The target was a thioredoxin domain-containing protein from Bacilli: MEPFKELPNMNEIEAFVLNHKLAFLFISKPNCSVCHSLLPQIKTVMKQYPQIKTGQVNTDHVPEIAGRYNIFTVPVLILFYQGKEYLREARFVPIAPFNEKIKRIVDGVNN

The starting binder was a 121-residue nanobody (VHH): QVQLQESGGGLVQAGGSLRLSCAASGTDFSDADLGWYRQAPGKEREFVAAIDYRGSTNYADSVKGRFTISRDNAKNTVYLQMNSLKPEDTAVYYCAVELYSRLLDTWVSYWGQGTQVTVSS

Modelled complex:
């Protein structure tokens, strides 16, 4: 699966979350300047963690996601472990603290 | 401890109006994103409306033009004005708040207990 592949509907999103031990979603929409500037930086961080499968969701294409995963605004970043939310980031995401949170979760899972 | 209390629900005839309120304690709303969700019997909870910390709003297509979300940060309160109500709007309406938790180092959603809205034909 290509990193940050767009997931086009709720069925694929739910399958993605359930079928990977560590699954990461970047949730955005096209008219979101914060999302555009953030995504490249998140991609760089997530390259360090190939065990985390990554996907992205366009809320204009999948409006149902707001009810399913409690999305109030974009961007929202969610890390799932075995189908359960372990980390959620919203709005402006400072990269160094984000990386530290991801590293803690990955280190804990490997033990 | 964040607590949310909805009010303003009830029984109303089709075409009528209701105004829901949700008051928060234990937090300051000024940095929060706020929303309303609803759940009808036998259905999944669905998004209704959201208003972010800057006042930008978003609505489900099914309520656009009929419902208006607003916030009063001084009163720690979010409102949902519901006009031109239809039987399909019958549901339990939940107020929701998303805040950063310093304890958990993550964004967390807080939910009210819900208020019943029933629209009779």
């Amino acid at each position: 699966m290509e990193p940050f592949k767009e997931l086009p509907n709720m069925n694929e999103i739910e399958a993605f979350v359930l079928n990977h031990k560590l699954a990461f979603l970047f949730i955005s929409k096209p008219n979101c300047s914060v999302c555009h500037s953030l995504l490249p930086q998140i991609k760089t961080v997530m390259k360090q963690y190939p065990q985390i499968k990554t996907g992205q969701v366009n809320t204009d294409h999948v409006p149902e996601i707001a009810g399913r995963y409690n999305i109030f605004t974009v961007p929202v970043l969610i890390l799932f472990y075995q189908g359960k939310e372990y980390l959620r980031e919203a709005r402006f995401v400072p990269i160094a603290p984000f990386n530290e949170k991801i590293k803690r979760i990955v280190d804990g899972v490997n033990n | 401890q964040v607590q949310l209390q909805e009010s303003g629900g009830g029984l109303v005839q089709a075409g009528g109006s209701l105004r829901l309120s949700c008051a928060a304690s234990g937090t300051d709303f000024s940095d929060a994103d706020l929303g309303w969700y609803r759940q009808a019997p036998g259905k999944e909870r669905e998004f209704v409306a959201a208003i972010d910390y800057r006042g930008s709003t978003n609505y489900a297509d099914s309520v656009k033009g009929r419902f208006t979300i607003s916030r009063d940060n001084a009163k720690n309160t979010v409102y949902l004005q519901m006009n031109s109500l239809k039987p399909e709007d019958t549901a339990v309406y939940y107020c929701a708040v998303e805040l950063y938790s310093r304890l958990l180092d993550t964004w967390v959603s807080y939910w009210g207990q819900g208020t019943q809205v029933t629209v009779s034909s």

The site considered here comprised the target's helical residues Ala66, Gly67, Lys101 and Arg104, a strand from Glu85 to Ala90, and loop residues Asn70 to Thr73 and Arg91. Numbering runs sequentially along each chain, not by an antibody scheme. Nothing was measured: every complex was a computed model, and every outcome came from scoring its interface.

Each mutation was made on the best design so far, called the working design. At first this was the starting nanobody, which could not be placed reliably on the target.

The first design, Asp52→Thr in the binder's CDR2, was predicted to be deleterious. It exchanged a negative charge for a small, neutral hydroxyl side chain, but neither version had a dependable pose from which to read a cause.

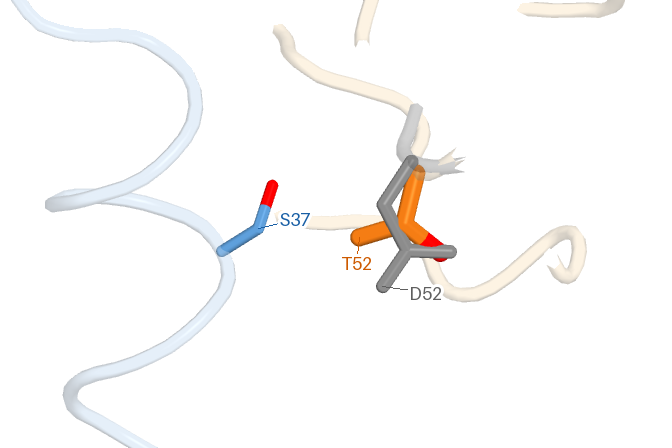
Asp52→Thr near target Ser37, with the old binder laid onto the new pose (old side chain gray, new one orange, target residues blue). Throughout, dashed lines are the polar contacts of just the one model drawn; the text counts only contacts that most of the models share.

Tyr53→Glu, also in CDR2, scored below the working design. An aromatic ring gave way to a carboxylate, and the binder's placement remained uncertain.

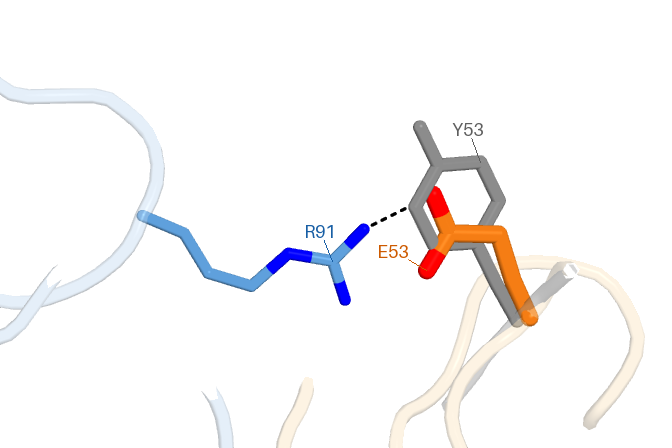
Tyr53→Glu and target Arg91, with the old binder laid onto the new pose.

In CDR3, Tyr100→Phe was predicted to be neutral and was not kept. The ring, now lacking its hydroxyl, made no consistent contact with the target.

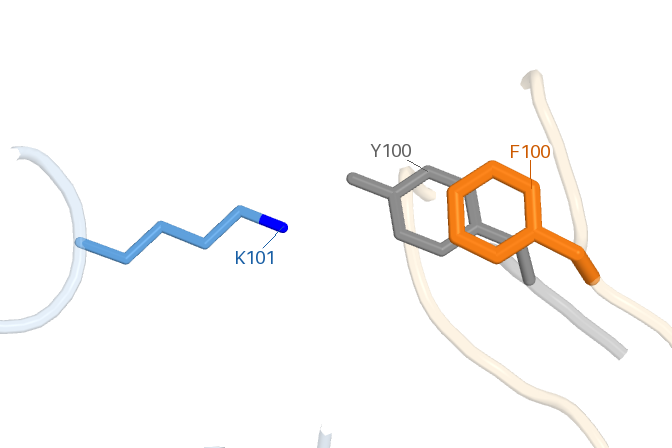
Tyr100→Phe with target Lys101.

Gly35→Lys in CDR1 was expected to hurt. It put a long, positive side chain where there had been none, though the models were too uncertain to show what it met.

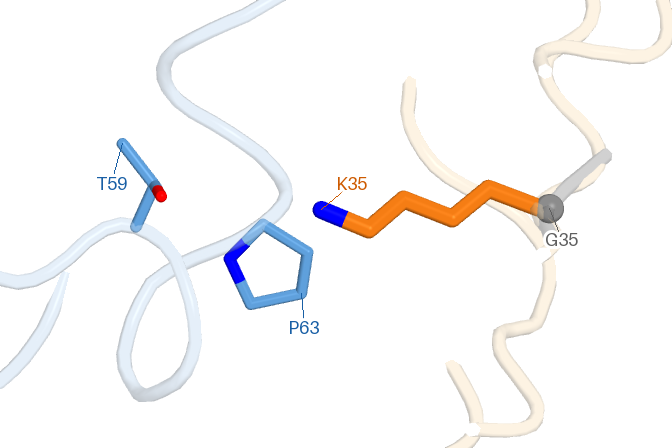
Gly35→Lys with target Thr59 and Pro63, the old binder superposed on the new pose.

Gly35→Tyr also scored below the working design, again without a settled pose. Since both a charged and an aromatic replacement fared poorly, this position may have had little room.

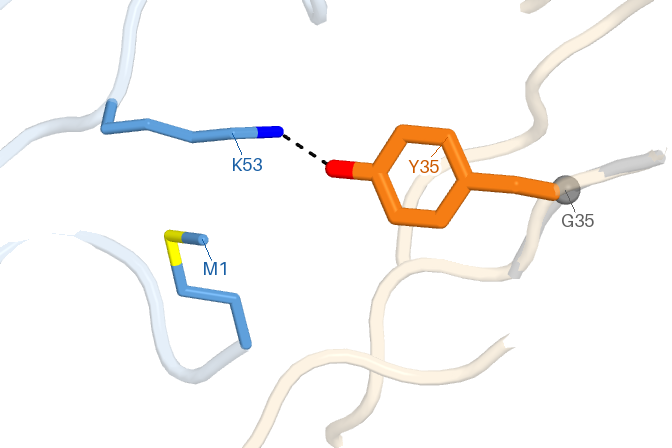
Gly35→Tyr with target Met1 and Lys53, the old binder superposed on the new pose.

Back in CDR2, Asp52→Ile was predicted to be deleterious. A branched hydrocarbon in place of the acid left the docking unresolved, so no contact explained the result.

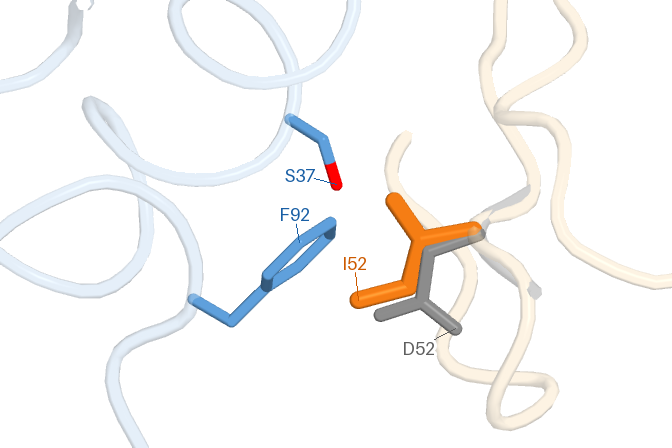
Asp52→Ile with target Ser37 and Phe92, the old binder laid onto the new pose.

Ser109→Thr in CDR3 was predicted to be beneficial and became the working design. The previously unplaced nanobody now had a defined pose, with Thr109 resting against target Phe72. Threonine keeps serine's hydroxyl and adds a methyl group, which may have offered the ring a nonpolar surface or restricted the loop's motion.

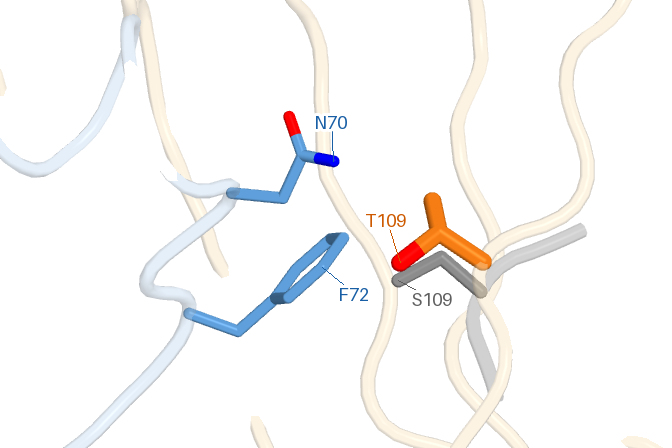
Ser109→Thr with target Asn70 and Phe72.

Asp52→Thr, repeated with Thr109 present, scored far below the working design. Asp52 had only grazed target Thr73, yet the mutant could no longer be placed reliably. So slight a contact did not explain so large a drop.

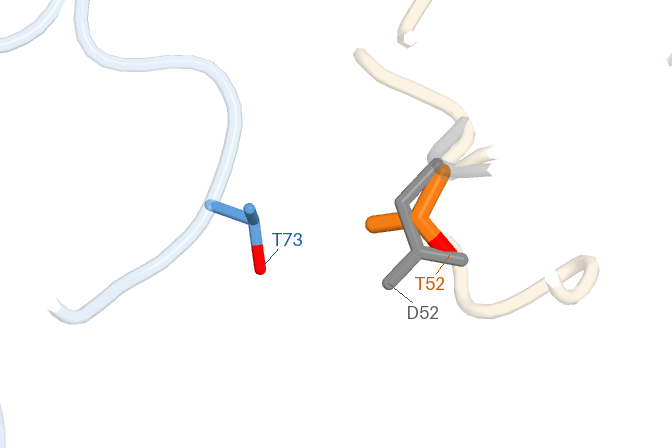
Asp52→Thr beside target Thr73, with the variant laid onto the earlier design's pose.

Asp52→His was likewise expected to hurt badly. The light touch on target Thr73 gave way to an uncertain pose, leaving it unclear whether the added ring or the lost charge mattered.

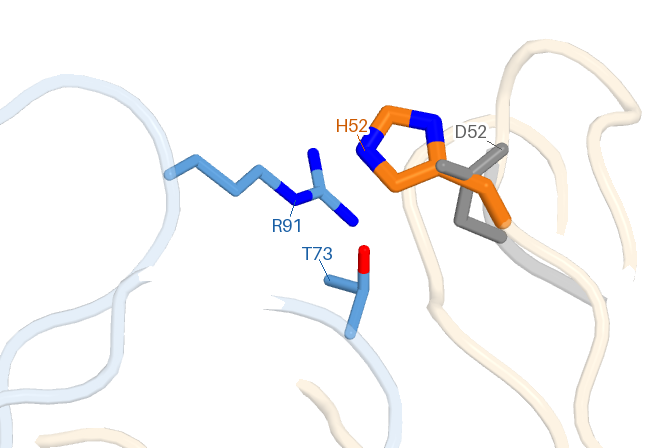
Asp52→His with target Thr73 and Arg91, the variant superposed on the earlier design's pose.

Tyr53→Pro was predicted to be strongly deleterious. This CDR2 tyrosine had lain against target Arg91, a common pairing of an aromatic ring with arginine, and the mutant had no clear pose. Proline removes that ring and constrains the backbone, and either change could have contributed.

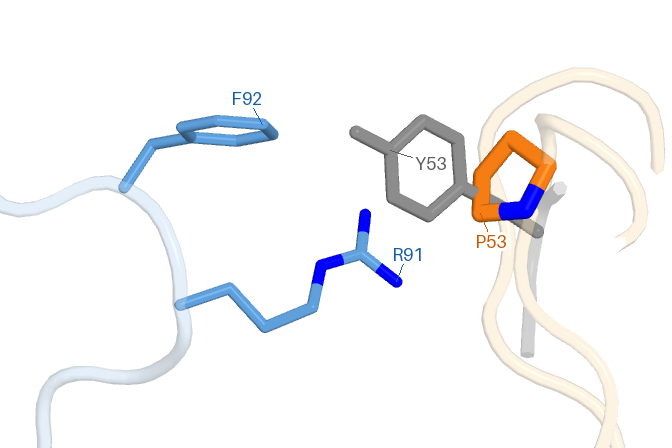
Tyr53→Pro with target Arg91 and Phe92.

Thr109→Leu scored below the working design. Threonine had contacted target Phe72, whereas leucine gave no dependable placement. With threonine ahead of both serine and leucine, this CDR3 position seemed to favor a compact, β-branched side chain over hydrophobicity alone.

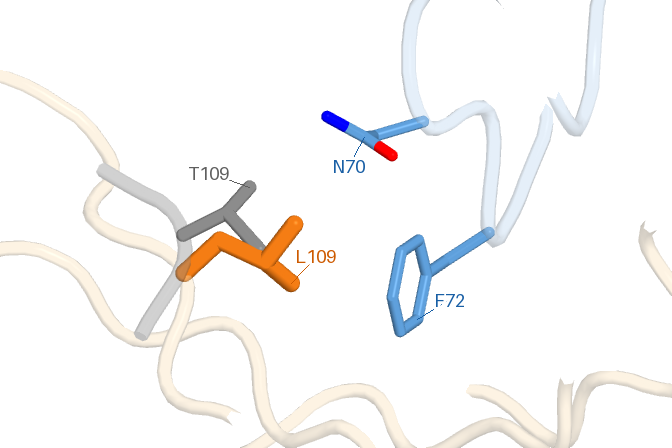
Thr109→Leu with target Asn70 and Phe72.

Tyr100→Phe, now made alongside Thr109, was expected to hurt. Tyr100 had hydrogen-bonded to target Lys101, but phenylalanine merely brushed it, and binder Asp105 also lost its packing against that lysine. The hydroxyl, dispensable in the starting design, apparently mattered once it had a partner.

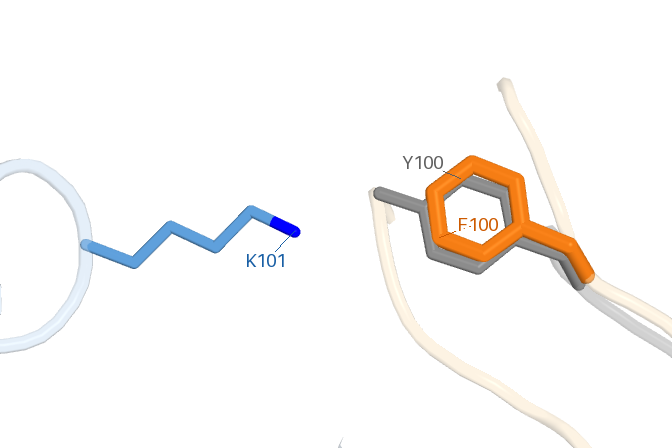
Tyr100→Phe beside target Lys101.

Asp105→Gly in CDR3 scored far below the working design. The aspartate had both packed against target Lys101 and formed a salt bridge with it, and without it the pose became uncertain. Losing the charge pair was a plausible cause, as was the extra flexibility of glycine.

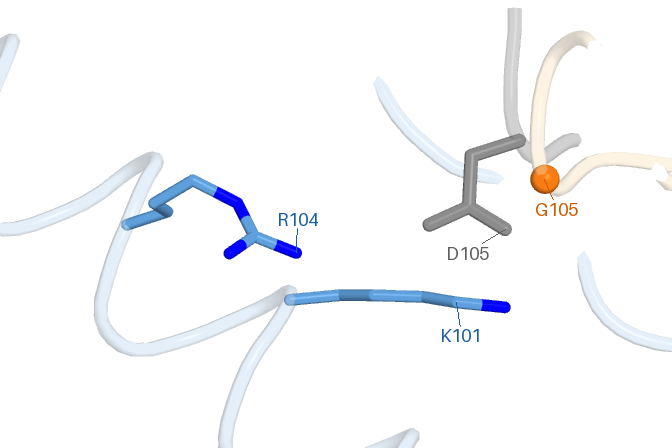
Asp105→Gly with target Lys101 and Arg104.

Ala50→Glu in CDR2 was predicted to be highly deleterious. Alanine's methyl group had sat against target Phe72, and the mutant had no reliable pose. A longer, charged side chain was probably hard to fit and costly to bury beside that ring.

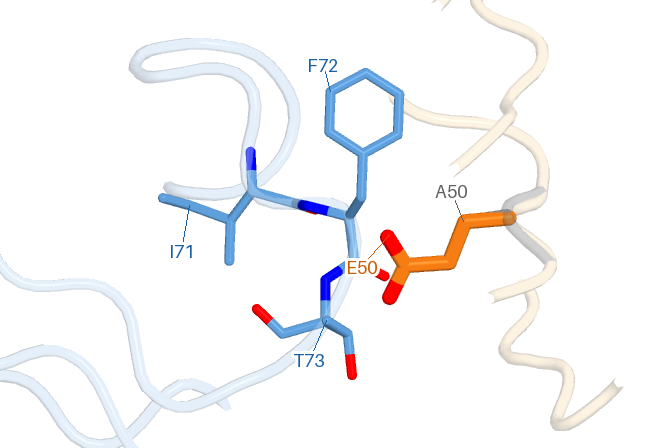
Ala50→Glu with target Ile71, Phe72 and Thr73, the variant laid onto the earlier design's pose.

Glu98→Gln in CDR3 scored far above the working design and was carried forward with Thr109. Glu98 had packed against target Phe72 and formed a salt bridge with target Arg88. Gln98 kept the packing but exchanged the salt bridge for a hydrogen bond to the backbone of target Asn70, while Thr109 lost its contact with Phe72.

An amide can donate hydrogen bonds, which a carboxylate cannot, and it is cheaper to remove from water. Next to an aromatic ring, these advantages seem to have outweighed a salt bridge.

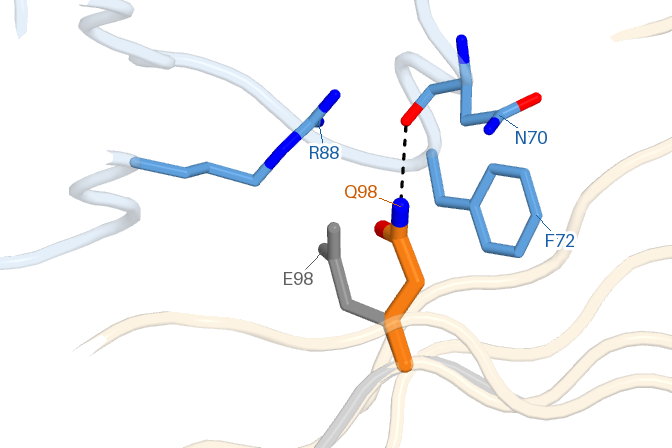
Glu98→Gln with target Asn70, Phe72 and Arg88.

Ser101→Asp in the binder's CDR3 was predicted to be neutral and was not adopted. Neither residue touched the target consistently, so the added charge presumably found no partner, despite the site's basic residues.

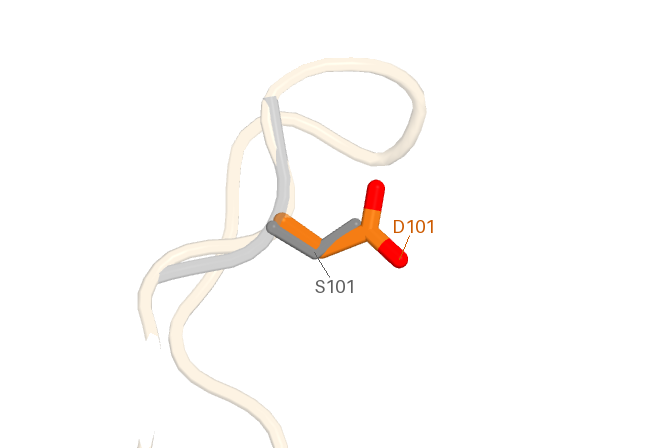
Ser101→Asp, with no target residue close enough to be drawn.

Ala96→Trp, also in CDR3, was expected to hurt severely. Ala96 had lain against target Phe72, and with tryptophan the binder's placement was unresolved. The large indole probably claimed space that the target's ring needed.

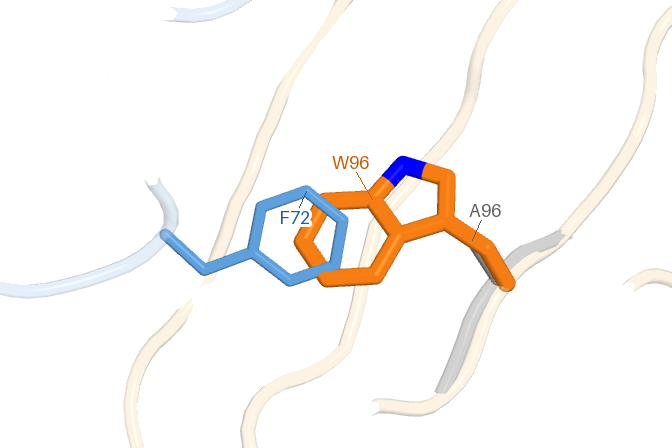
Ala96→Trp and target Phe72, with the variant laid onto the earlier design's pose.

Asp52→Thr, this time with both Gln98 and Thr109 present, was predicted to be beneficial and joined the working design. Both aspartate and threonine packed against target Thr73, but binder Asn58 gained a hydrogen bond to the backbone of target Phe72, suggesting that CDR2 had settled more snugly.

The same mutation had scored far below its parent when only Gln98 was missing. Its effect therefore depended on position 98, perhaps because glutamine secured a pose in which threonine could be useful.

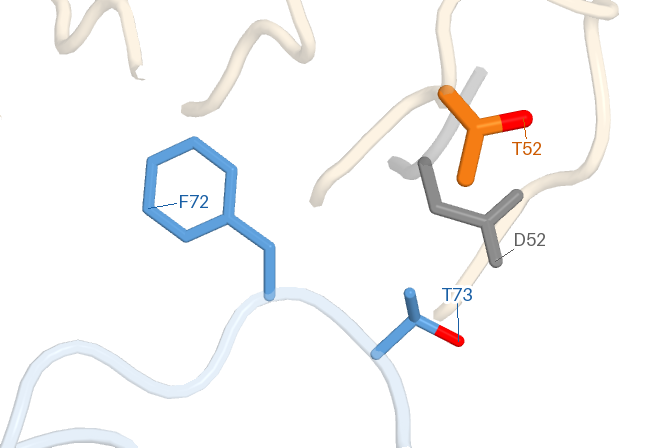
Asp52→Thr with target Phe72 and Thr73.

Ala50→Asn scored far below the working design. Asparagine still contacted target Phe72, but the hydrogen bond from binder Asn58 to that residue's backbone disappeared. As with glutamate, a larger polar group seemed to fit poorly where a methyl had sufficed.

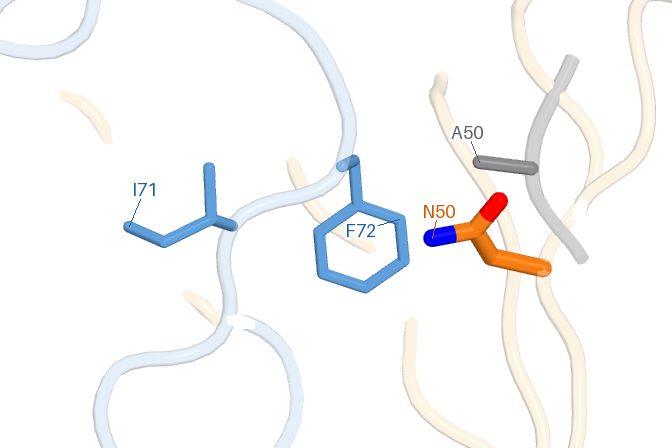
Ala50→Asn with target Ile71 and Phe72.

The best design overall carried Asp52→Thr/Glu98→Gln/Ser109→Thr, scored far above the start and had a confidently predicted interface.

Its sequence was: QVQLQESGGGLVQAGGSLRLSCAASGTDFSDADLGWYRQAPGKEREFVAAITYRGSTNYADSVKGRFTISRDNAKNTVYLQMNSLKPEDTAVYYCAVQLYSRLLDTWVTYWGQGTQVTVSS

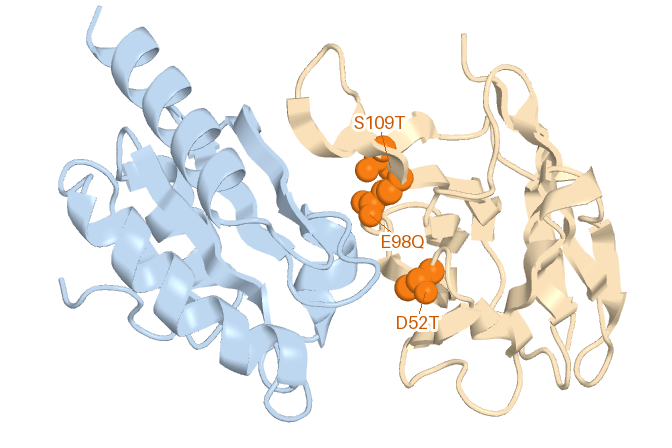
The whole final complex, with the target pale blue, the binder pale orange and the side chains that differ from the start as orange spheres.

Taken together, the predictions favored a close fit around target Phe72, supplied by binder Asp33, Tyr37, Ala50, Ala96 and Gln98. Small alanines were preferred at 50 and 96, and a neutral amide at 98. Hydrogen bonds to the target's backbone surrounded this patch, from Tyr37 to Ala66, Gln98 to Asn70 and Asn58 to Phe72. Threonine was favored at 109, although its direct contact did not persist, and at 52 only once Gln98 was present.

The target's basic residues were met by aromatic and acidic partners. Target Arg91 lay against Tyr53 and formed a salt bridge with Asp33, while target Lys101 hydrogen-bonded to Tyr100. Binder Asp105 packed against Lys101 and, in the final model, made its salt bridge with target Arg104. Binder Thr106 and Trp107 hydrogen-bonded to the backbone of target Arg88, with the tryptophan lying along Arg88 to Arg91. Positions 33, 37, 58, 106 and 107 were never mutated, so their roles rested on the modelled contacts alone.

The predictions thus favored keeping the ring at binder position 53, the tyrosine hydroxyl at 100 and the acid at 105. They argued against large side chains at 35 and 96, leucine at 109, larger polar residues at 50 and a negative charge at 98.